Student: The target is an ADF-H domain-containing protein from Naegleria, possibly just one domain of it. Its sequence is MSNIEEALKKLFSHKDDTKSVVFEWDHKNKVAIITHEGVNGLDDVRAHLDASKVMLALFAVKSIDKDDSVETQRTYYVQLPFVGVNVKPLLRRDLNSLRNAITNAVKSGLNVHVTMEITSVEDIKVDELEKRLLNACGSHKPKGFQW

The starting nanobody is QVQLVESGGGLVQAGGSLRLSCAASGNLYNLYSMGWYRQTPGSQRELVATIPSASSPYAGNTNYVDSVKGRFTISGDNAKNTVYLQMSSLKPEDTAVYYCNLLTYDPPFNAYDEYWGQGTQVTVSS

The predicted pose of the binder on its target:
């Protein structure tokens, strides 16, 4: 099992504490490499995006819905394909190579609820992510998300 | 809508026994496991025991935290949709609020749902 496949299995496992994985493309060697694995979800992603790199961030976020008798939590997965603003024009297509490498690393495919392409950390707006997550929920709309 | 009702907590002397129950009702789909967690003030909830559904990818043996092995037994009653925690040889460090937890999986959305009850207090006096 590759280190990429292992990291993705940890992220998607309900039993593992991993809540974020960040990948970058190594253009020289034509491979995806892991930049970060963490337990802090979106906060890890914000801390590890580099404006000079082509990256792919994945993280988990939970919705929380309480009533008088039960608290319900649902785990959602978000991917953020990222081309930093300082990436040379010829290297921007490396994003496709990175996405393909990560998608092909798991036999079942990469099952995420929201994909949002970004060019800077400032593009990560929690209110926009919540709108997209709510659209992915179908008829059951949670009352909030834990960021 | 899913509902969870925990019961069986209370005050007991060290060395004593209690049996916790969690009755689940409502539209439960693809139940993967039921279990018990506990929490003391100022700490995170910790796993106590889980019993997986036979049909889940987690199918296998029950799980216990090391500190309760040999003293606590988790079991299920499918006819009552209920999970139990038999607690024996109780120690003061077992004092906590005990929470019932369910894990379900929704394949169309590729999403896991966790359901948490309100909790039942267990107090073990010396």
């Amino acid at each position: 099992m590759s280190n990429i496949e292992e990291a993705l299995k940890k992220l998607f496992s309900h039993k593992d504490d991993t809540k974020s994985v960040v990948f970058e493309w190594d253009h020289k060697n034509k491979v995806a490499i892991i930049t970060h694995e963490g337990v802090n979800g979106l906060d890890d992603v914000r801390a590890h995006l580099d404006a000079s790199k082509v990256m792919l961030a994945l993280f988990a976020v939970k919705s929380i819905d309480k009533d008088d008798s039960v608290e319900t939590q649902r785990t959602y997965y978000v991917q953020l394909p990222f081309v930093g603003v300082n990436v040379k024009p010829l290297l921007r297509r490396d994003l496709n190579s990175l996405r393909n490498a990560i998608t092909n690393a798991v036999k079942s495919g990469l099952n995420v609820h929201v994909t949002m392409e970004i060019t800077s950390v400032e593009d990560i707006k929690v209110d926009e992510l919540e709108k997209r997550l709510l659209n992915a929920c179908g008829s059951h709309k949670p009352k909030g998300f834990q960021w | 809508q899913v509902q969870l009702v925990e019961s069986g907590g209370g005050l007991v002397q060290a060395g004593g026994s209690l049996r916790l129950s969690c009755a689940a009702s409502g539209n439960l789909y693809n139940l993967y496991s039921m279990g018990w967690y506990r929490q003391t003030p100022g700490s995170q909830r910790e796993l106590v025991a889980t019993i997986p559904s036979a049909s889940s990818p987690y199918a296998g043996n029950t799980n216990y935290v090391d500190s309760v092995k040999g003293r606590f037994t988790i079991s299920g009653d499918n006819a009552k949709n209920t999970v139990y925690l038999q607690m024996s040889s109780l120690k003061p460090e077992d004092t906590a609020v005990y929470y019932c937890n369910l894990l379900t999986y929704d394949p169309p959305f590729n999403a896991y749902d966790e359901y948490w009850g309100q909790g039942t207090q267990v107090t073990v006096s010396s």

Numbering runs sequentially along each chain. Where is the site?

Tutor: It centres on the target's E71 to Y77 strand, flanked by H14, K15, N111 and H113. Every structure and binding effect here is computed, not measured.

Student: The first variant changes Y to D at position 58 in CDR2 and Y to N at position 112 in CDR3. Y58 touches target K15; Y112 rests against target H14 and pairs backbones with T75. Does it lose affinity?

Tutor: Yes, a large loss is predicted. No reliable bound structure emerges, and neither change can be singled out.

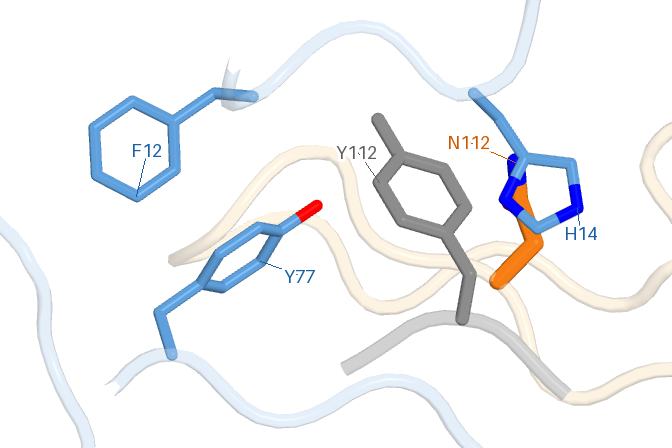
Y to N at position 112, overlaid on the earlier pose near target F12, H14 and Y77, with the old side chain gray, the new orange and target residues blue. In every panel, a dashed line is a polar contact in that particular model; the text counts only contacts that most of the models share.

Student: Say what Y to H at position 29 does. This CDR1 tyrosine has no steady target contact.

Tutor: It tightens the modelled interaction and gives our new working design. H29 only grazes target R74, so contacts hardly explain the gain.

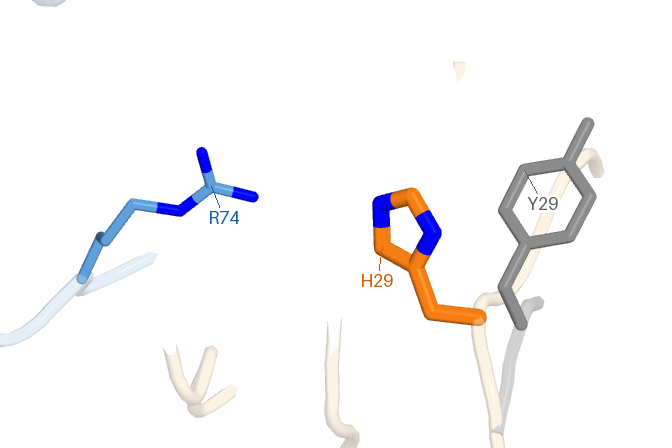
Y to H at position 29, beside target R74.

Student: Binder D106 forms a salt bridge with target R74, and Y115 lies against target V70 and T72. Would D to E at position 106 with Y to R at position 115 be worse or better?

Tutor: Worse, by prediction. R115 keeps both neighbours, but E106 loses the bridge, perhaps because its extra length misplaces the charge. Either change could be responsible.

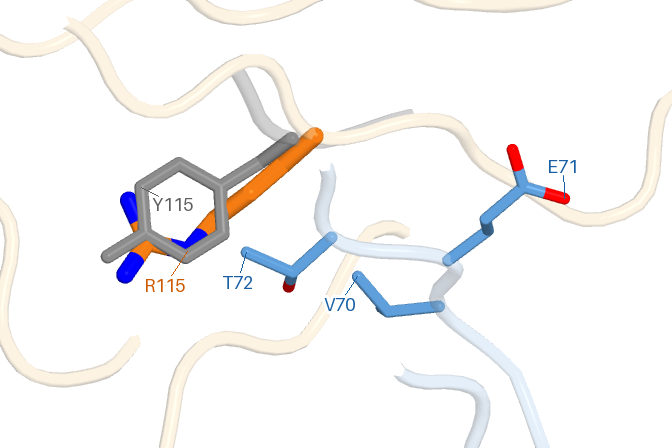
Y to R at position 115, by target V70, E71 and T72.

Student: Does Y to N at position 112 alone, replacing the ring against target H14, strengthen the hold?

Tutor: No, predicted binding gets much weaker. N112 still touches H14 and pairs with T75, but binder N110 and A111 lose packing. The ring may help seat the whole loop.

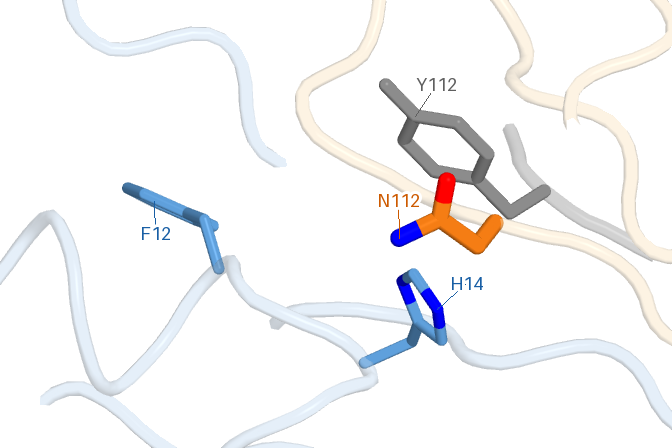
Y to N at position 112, near target F12 and H14.

Student: Binder F109 contacts target R74, Y76, H113, A136 and C137. Does F to W at position 109, with Y to N at position 112, lose affinity?

Tutor: Yes, heavily, in the model. W109 shifts toward target F12, Y77 and N111, and N112 leaves H14. Since N112 alone is costly, tryptophan's own effect is unclear.

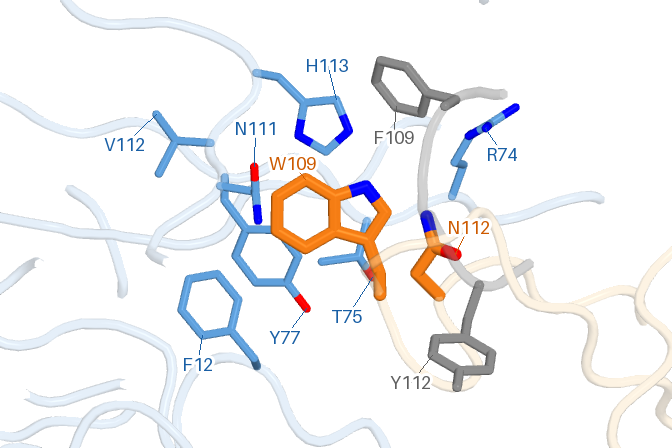
F to W at position 109 and Y to N at position 112, with the old binder overlaid, near target F12, Y77 and H113.

Student: Say what Y to H at position 58 and Y to R at position 112 do, replacing the rings against target K15 and H14.

Tutor: They loosen the predicted interaction. H58 lets go of K15; R112 reaches H14 but loses the backbone bond to T75, which may weaken the strand pairing.

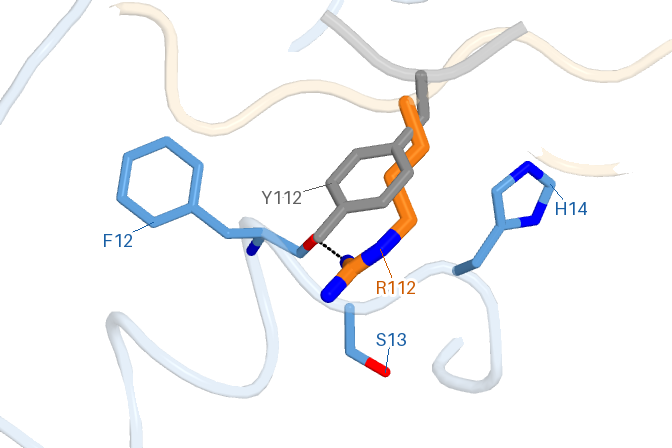
Y to R at position 112, near target F12, S13 and H14.

Student: Would F to M at position 109, near target C137, and Y to M at position 115, against target V70 and T72, be worse or better?

Tutor: Better, the model says, and both carry forward. M109 touches C137 and its backbone bonds to target H113; M115 keeps both neighbours. Flexible, nonpolar chains may settle well here, though neither earns separate credit.

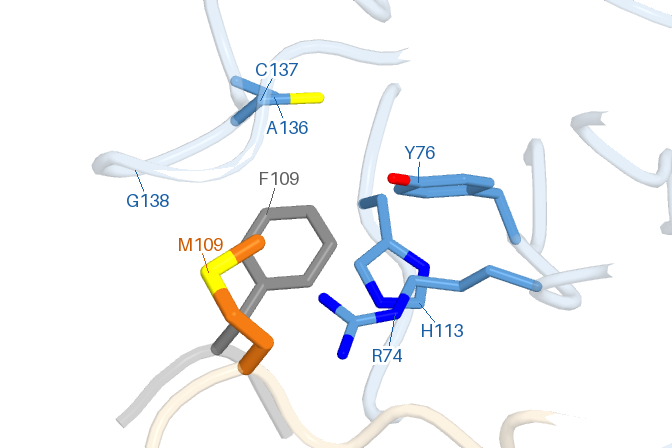
F to M at position 109, near target R74, H113 and C137.

Student: Binder L103 touches target H14, and M109 touches target C137. Does L to T at position 103 with M to A at position 109 strengthen the hold?

Tutor: No, computed binding weakens. Both contacts vanish, probably because the shorter side chains cannot reach.

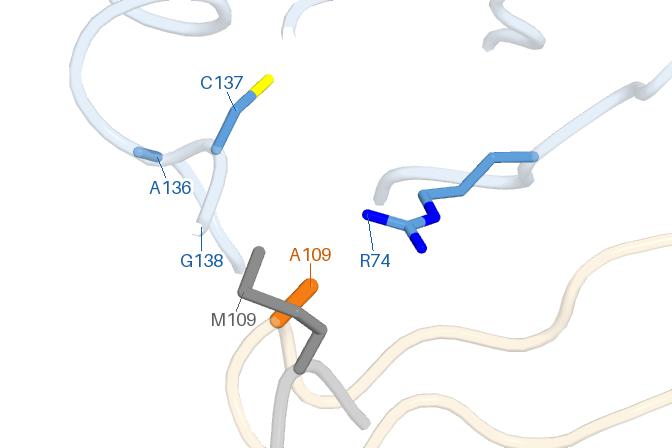
M to A at position 109, near target R74 and C137.

Student: Binder A111 sits against target R74. Does A to S at position 111 lose affinity?

Tutor: Yes, the predicted loss is large. S111 still touches R74, while binder H29 loses a hydrogen bond to it. That scarcely explains so big a drop.

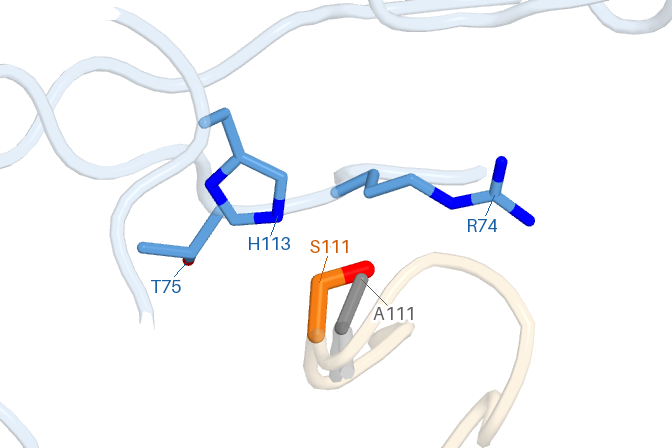
A to S at position 111, near target R74, T75 and H113.

Student: Say what Y to A at position 58, A to N at position 111 and D to S at position 113 do. Y58 now just brushes target K15, A111 touches target R74, and D113 forms a salt bridge with it.

Tutor: Nothing notable; the modelled interaction holds, and the working design stays. Both S113 and D106 lack bridges to R74, but binder N111 bonds to the target's T75 backbone and Q1 to D67, possibly compensating.

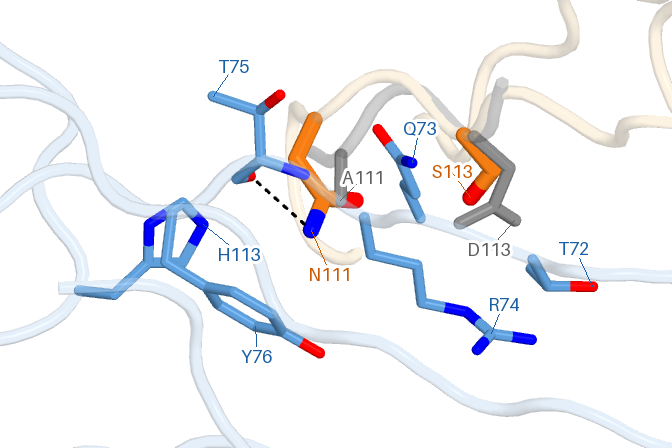
D to S at position 113 and A to N at position 111, near target R74 and T75.

Student: Consider L to I at position 28, M to R at position 109 and M to Y at position 115. L28 has no steady contact, M109 touches target C137, and M115 touches target V70 and T72. Worse or better?

Tutor: Better, as predicted, and this becomes the working design. I28 stays clear and Y115 keeps both neighbours. R109 lies against target Y76 and H113 and bonds to T75's backbone. That may outweigh its closeness to the like-charged R74 and the loss of binder D106's bridge.

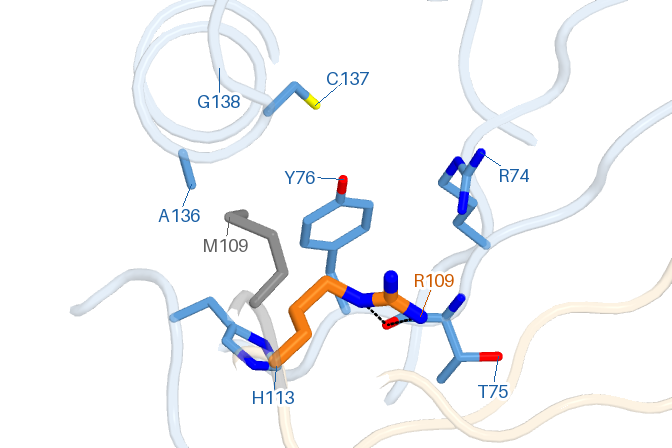
M to R at position 109, near target R74, T75, Y76 and H113.

Student: Do L to F at position 103, R to P at position 109 and Y to G at position 112 strengthen the hold? L103 and Y112 touch target H14, and R109 bonds to target T75 and H113.

Tutor: No, predicted binding is far weaker, with no dependable structure. Proline lacks a backbone hydrogen to donate and glycine has no ring, but blame cannot be divided.

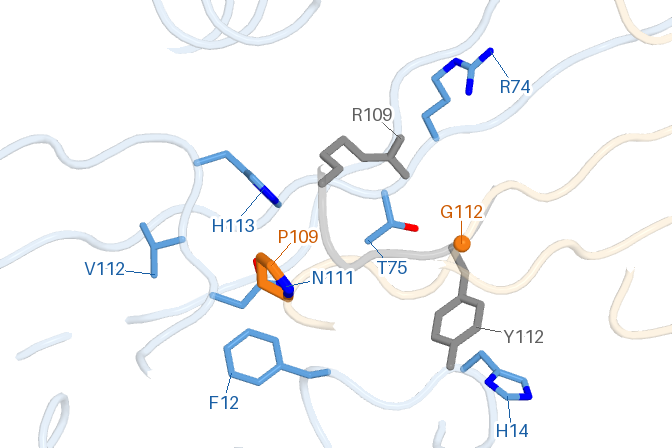
R to P at position 109 and Y to G at position 112, overlaid on the earlier pose near target H14, T75 and H113.

Student: Does R to M at position 109 alone, replacing the arginine by target T75 and Y76, lose affinity?

Tutor: Yes, sharply, by prediction. M109 returns to C137 and binder D106 regains its bridge, but the T75 bond and Y76 contact disappear. This isolates arginine's value, which probably comes from combining reach with hydrogen bonding.

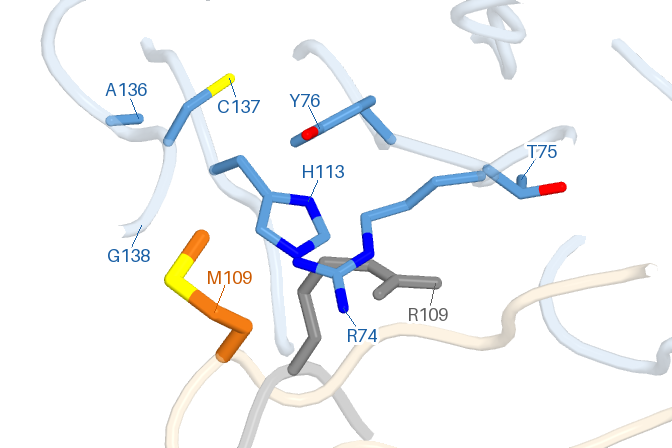
R to M at position 109, near target T75, Y76 and C137.

Student: Say what A to K at position 111 and Y to D at position 112 do. A111 now skims target T75, Y77 and H113; Y112 still meets H14.

Tutor: They greatly loosen the computed interaction, leaving no trustworthy structure. Losing the ring may be enough, so lysine's share is unknown.

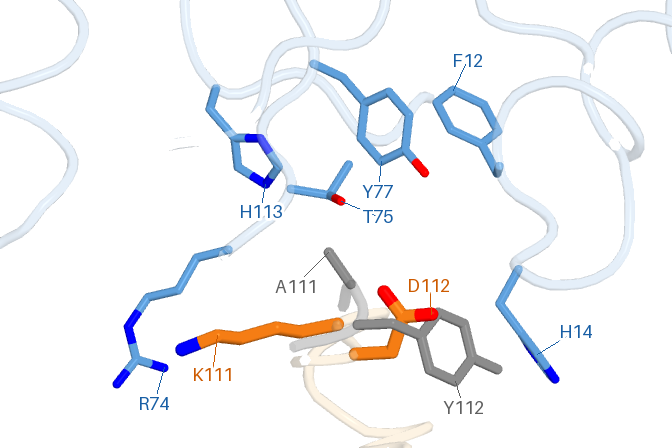
Y to D at position 112 and A to K at position 111, overlaid on the earlier pose near target H14, T75 and Y77.

Student: Would R to M at position 109 with Y to N at position 112, replacing the side chains against target Y76 and H14, be worse or better?

Tutor: Far worse, in the model. Both keep their backbone bonds but lose their packing, suggesting that backbone pairing is insufficient.

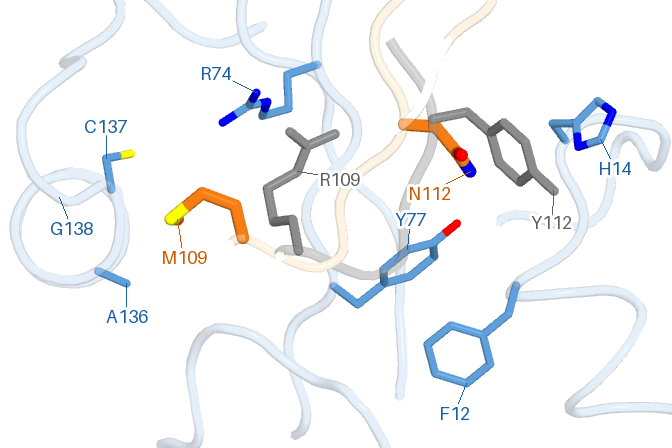
R to M at position 109 and Y to N at position 112, near target H14, R74 and C137.

Student: Do Y to N at position 58, L to S at position 103 and Y to K at position 115 strengthen the hold? The originals touch target K15, H14, and V70 with T72, respectively.

Tutor: No, predicted binding weakens. S103 hydrogen-bonds to H14 and K115 to T72, but N58 leaves K15 and binder L4 leaves V70. The polar bonds may not repay the lost packing.

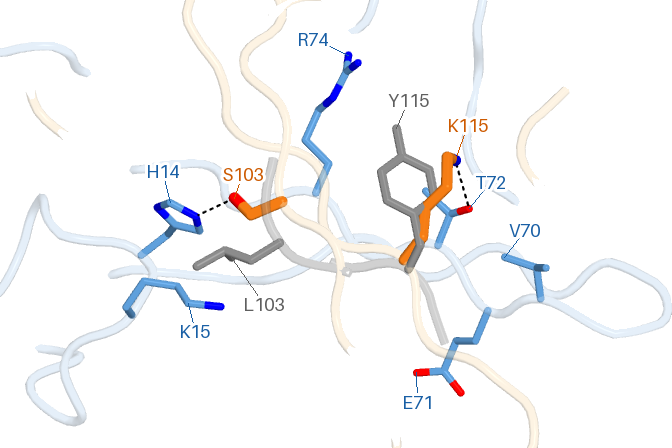
Y to K at position 115 and L to S at position 103, near target H14, V70 and T72.

Student: Does R to V at position 109, by target T75 and Y76, with Y to K at position 115, by V70 and T72, lose affinity?

Tutor: Yes, a large loss is expected. K115 bonds to T72, but V109 sits by R74 and C137 and binder Y112 leaves H14. As with methionine, the missing T75 bond probably matters.

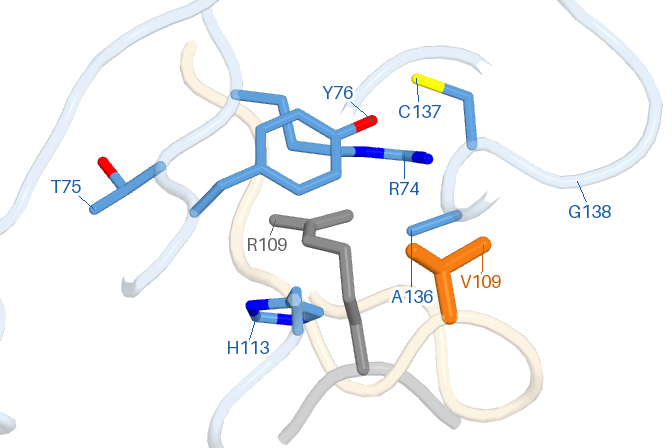
R to V at position 109, near target R74, T75 and C137.

Student: Which design is best overall?

Tutor: The one carrying I28, H29 and R109, with Y115 restored. Its modelled interface is confident, and it is predicted to bind far better than the start: QVQLVESGGGLVQAGGSLRLSCAASGNIHNLYSMGWYRQTPGSQRELVATIPSASSPYAGNTNYVDSVKGRFTISGDNAKNTVYLQMSSLKPEDTAVYYCNLLTYDPPRNAYDEYWGQGTQVTVSS

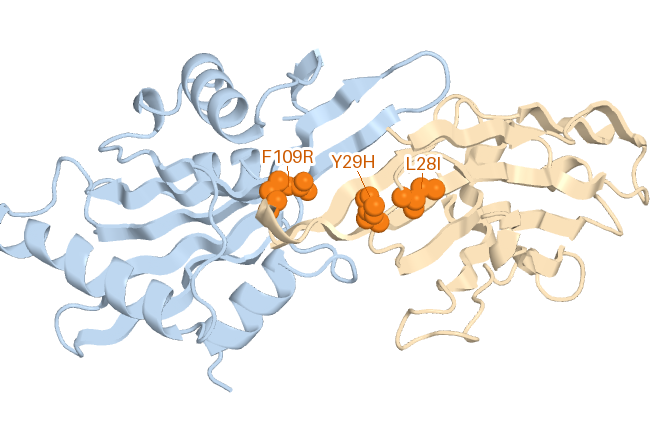
The final complex, with the target pale blue, the binder pale orange and side chains differing from the start as orange spheres.

Student: What does this target want from a binder?

Tutor: The predictions favor backbone pairing from binder Y112, E114 and W116 to target T75, Q73 and E71. They favor arginine at 109, reaching target T75 and Y76, and tyrosine at 112 with leucine at 103 against target H14. Tyrosine or methionine at 115 covers target V70 and T72, and histidine beats tyrosine at 29.

Binder E114 and D113 form salt bridges with target K62 and R74, though D113 and Y58 can be replaced alongside N111 without a net predicted loss. Avoid replacing Y112, shortening R109 or putting serine at 111, and don't assume that extra hydrogen bonds make up for lost packing.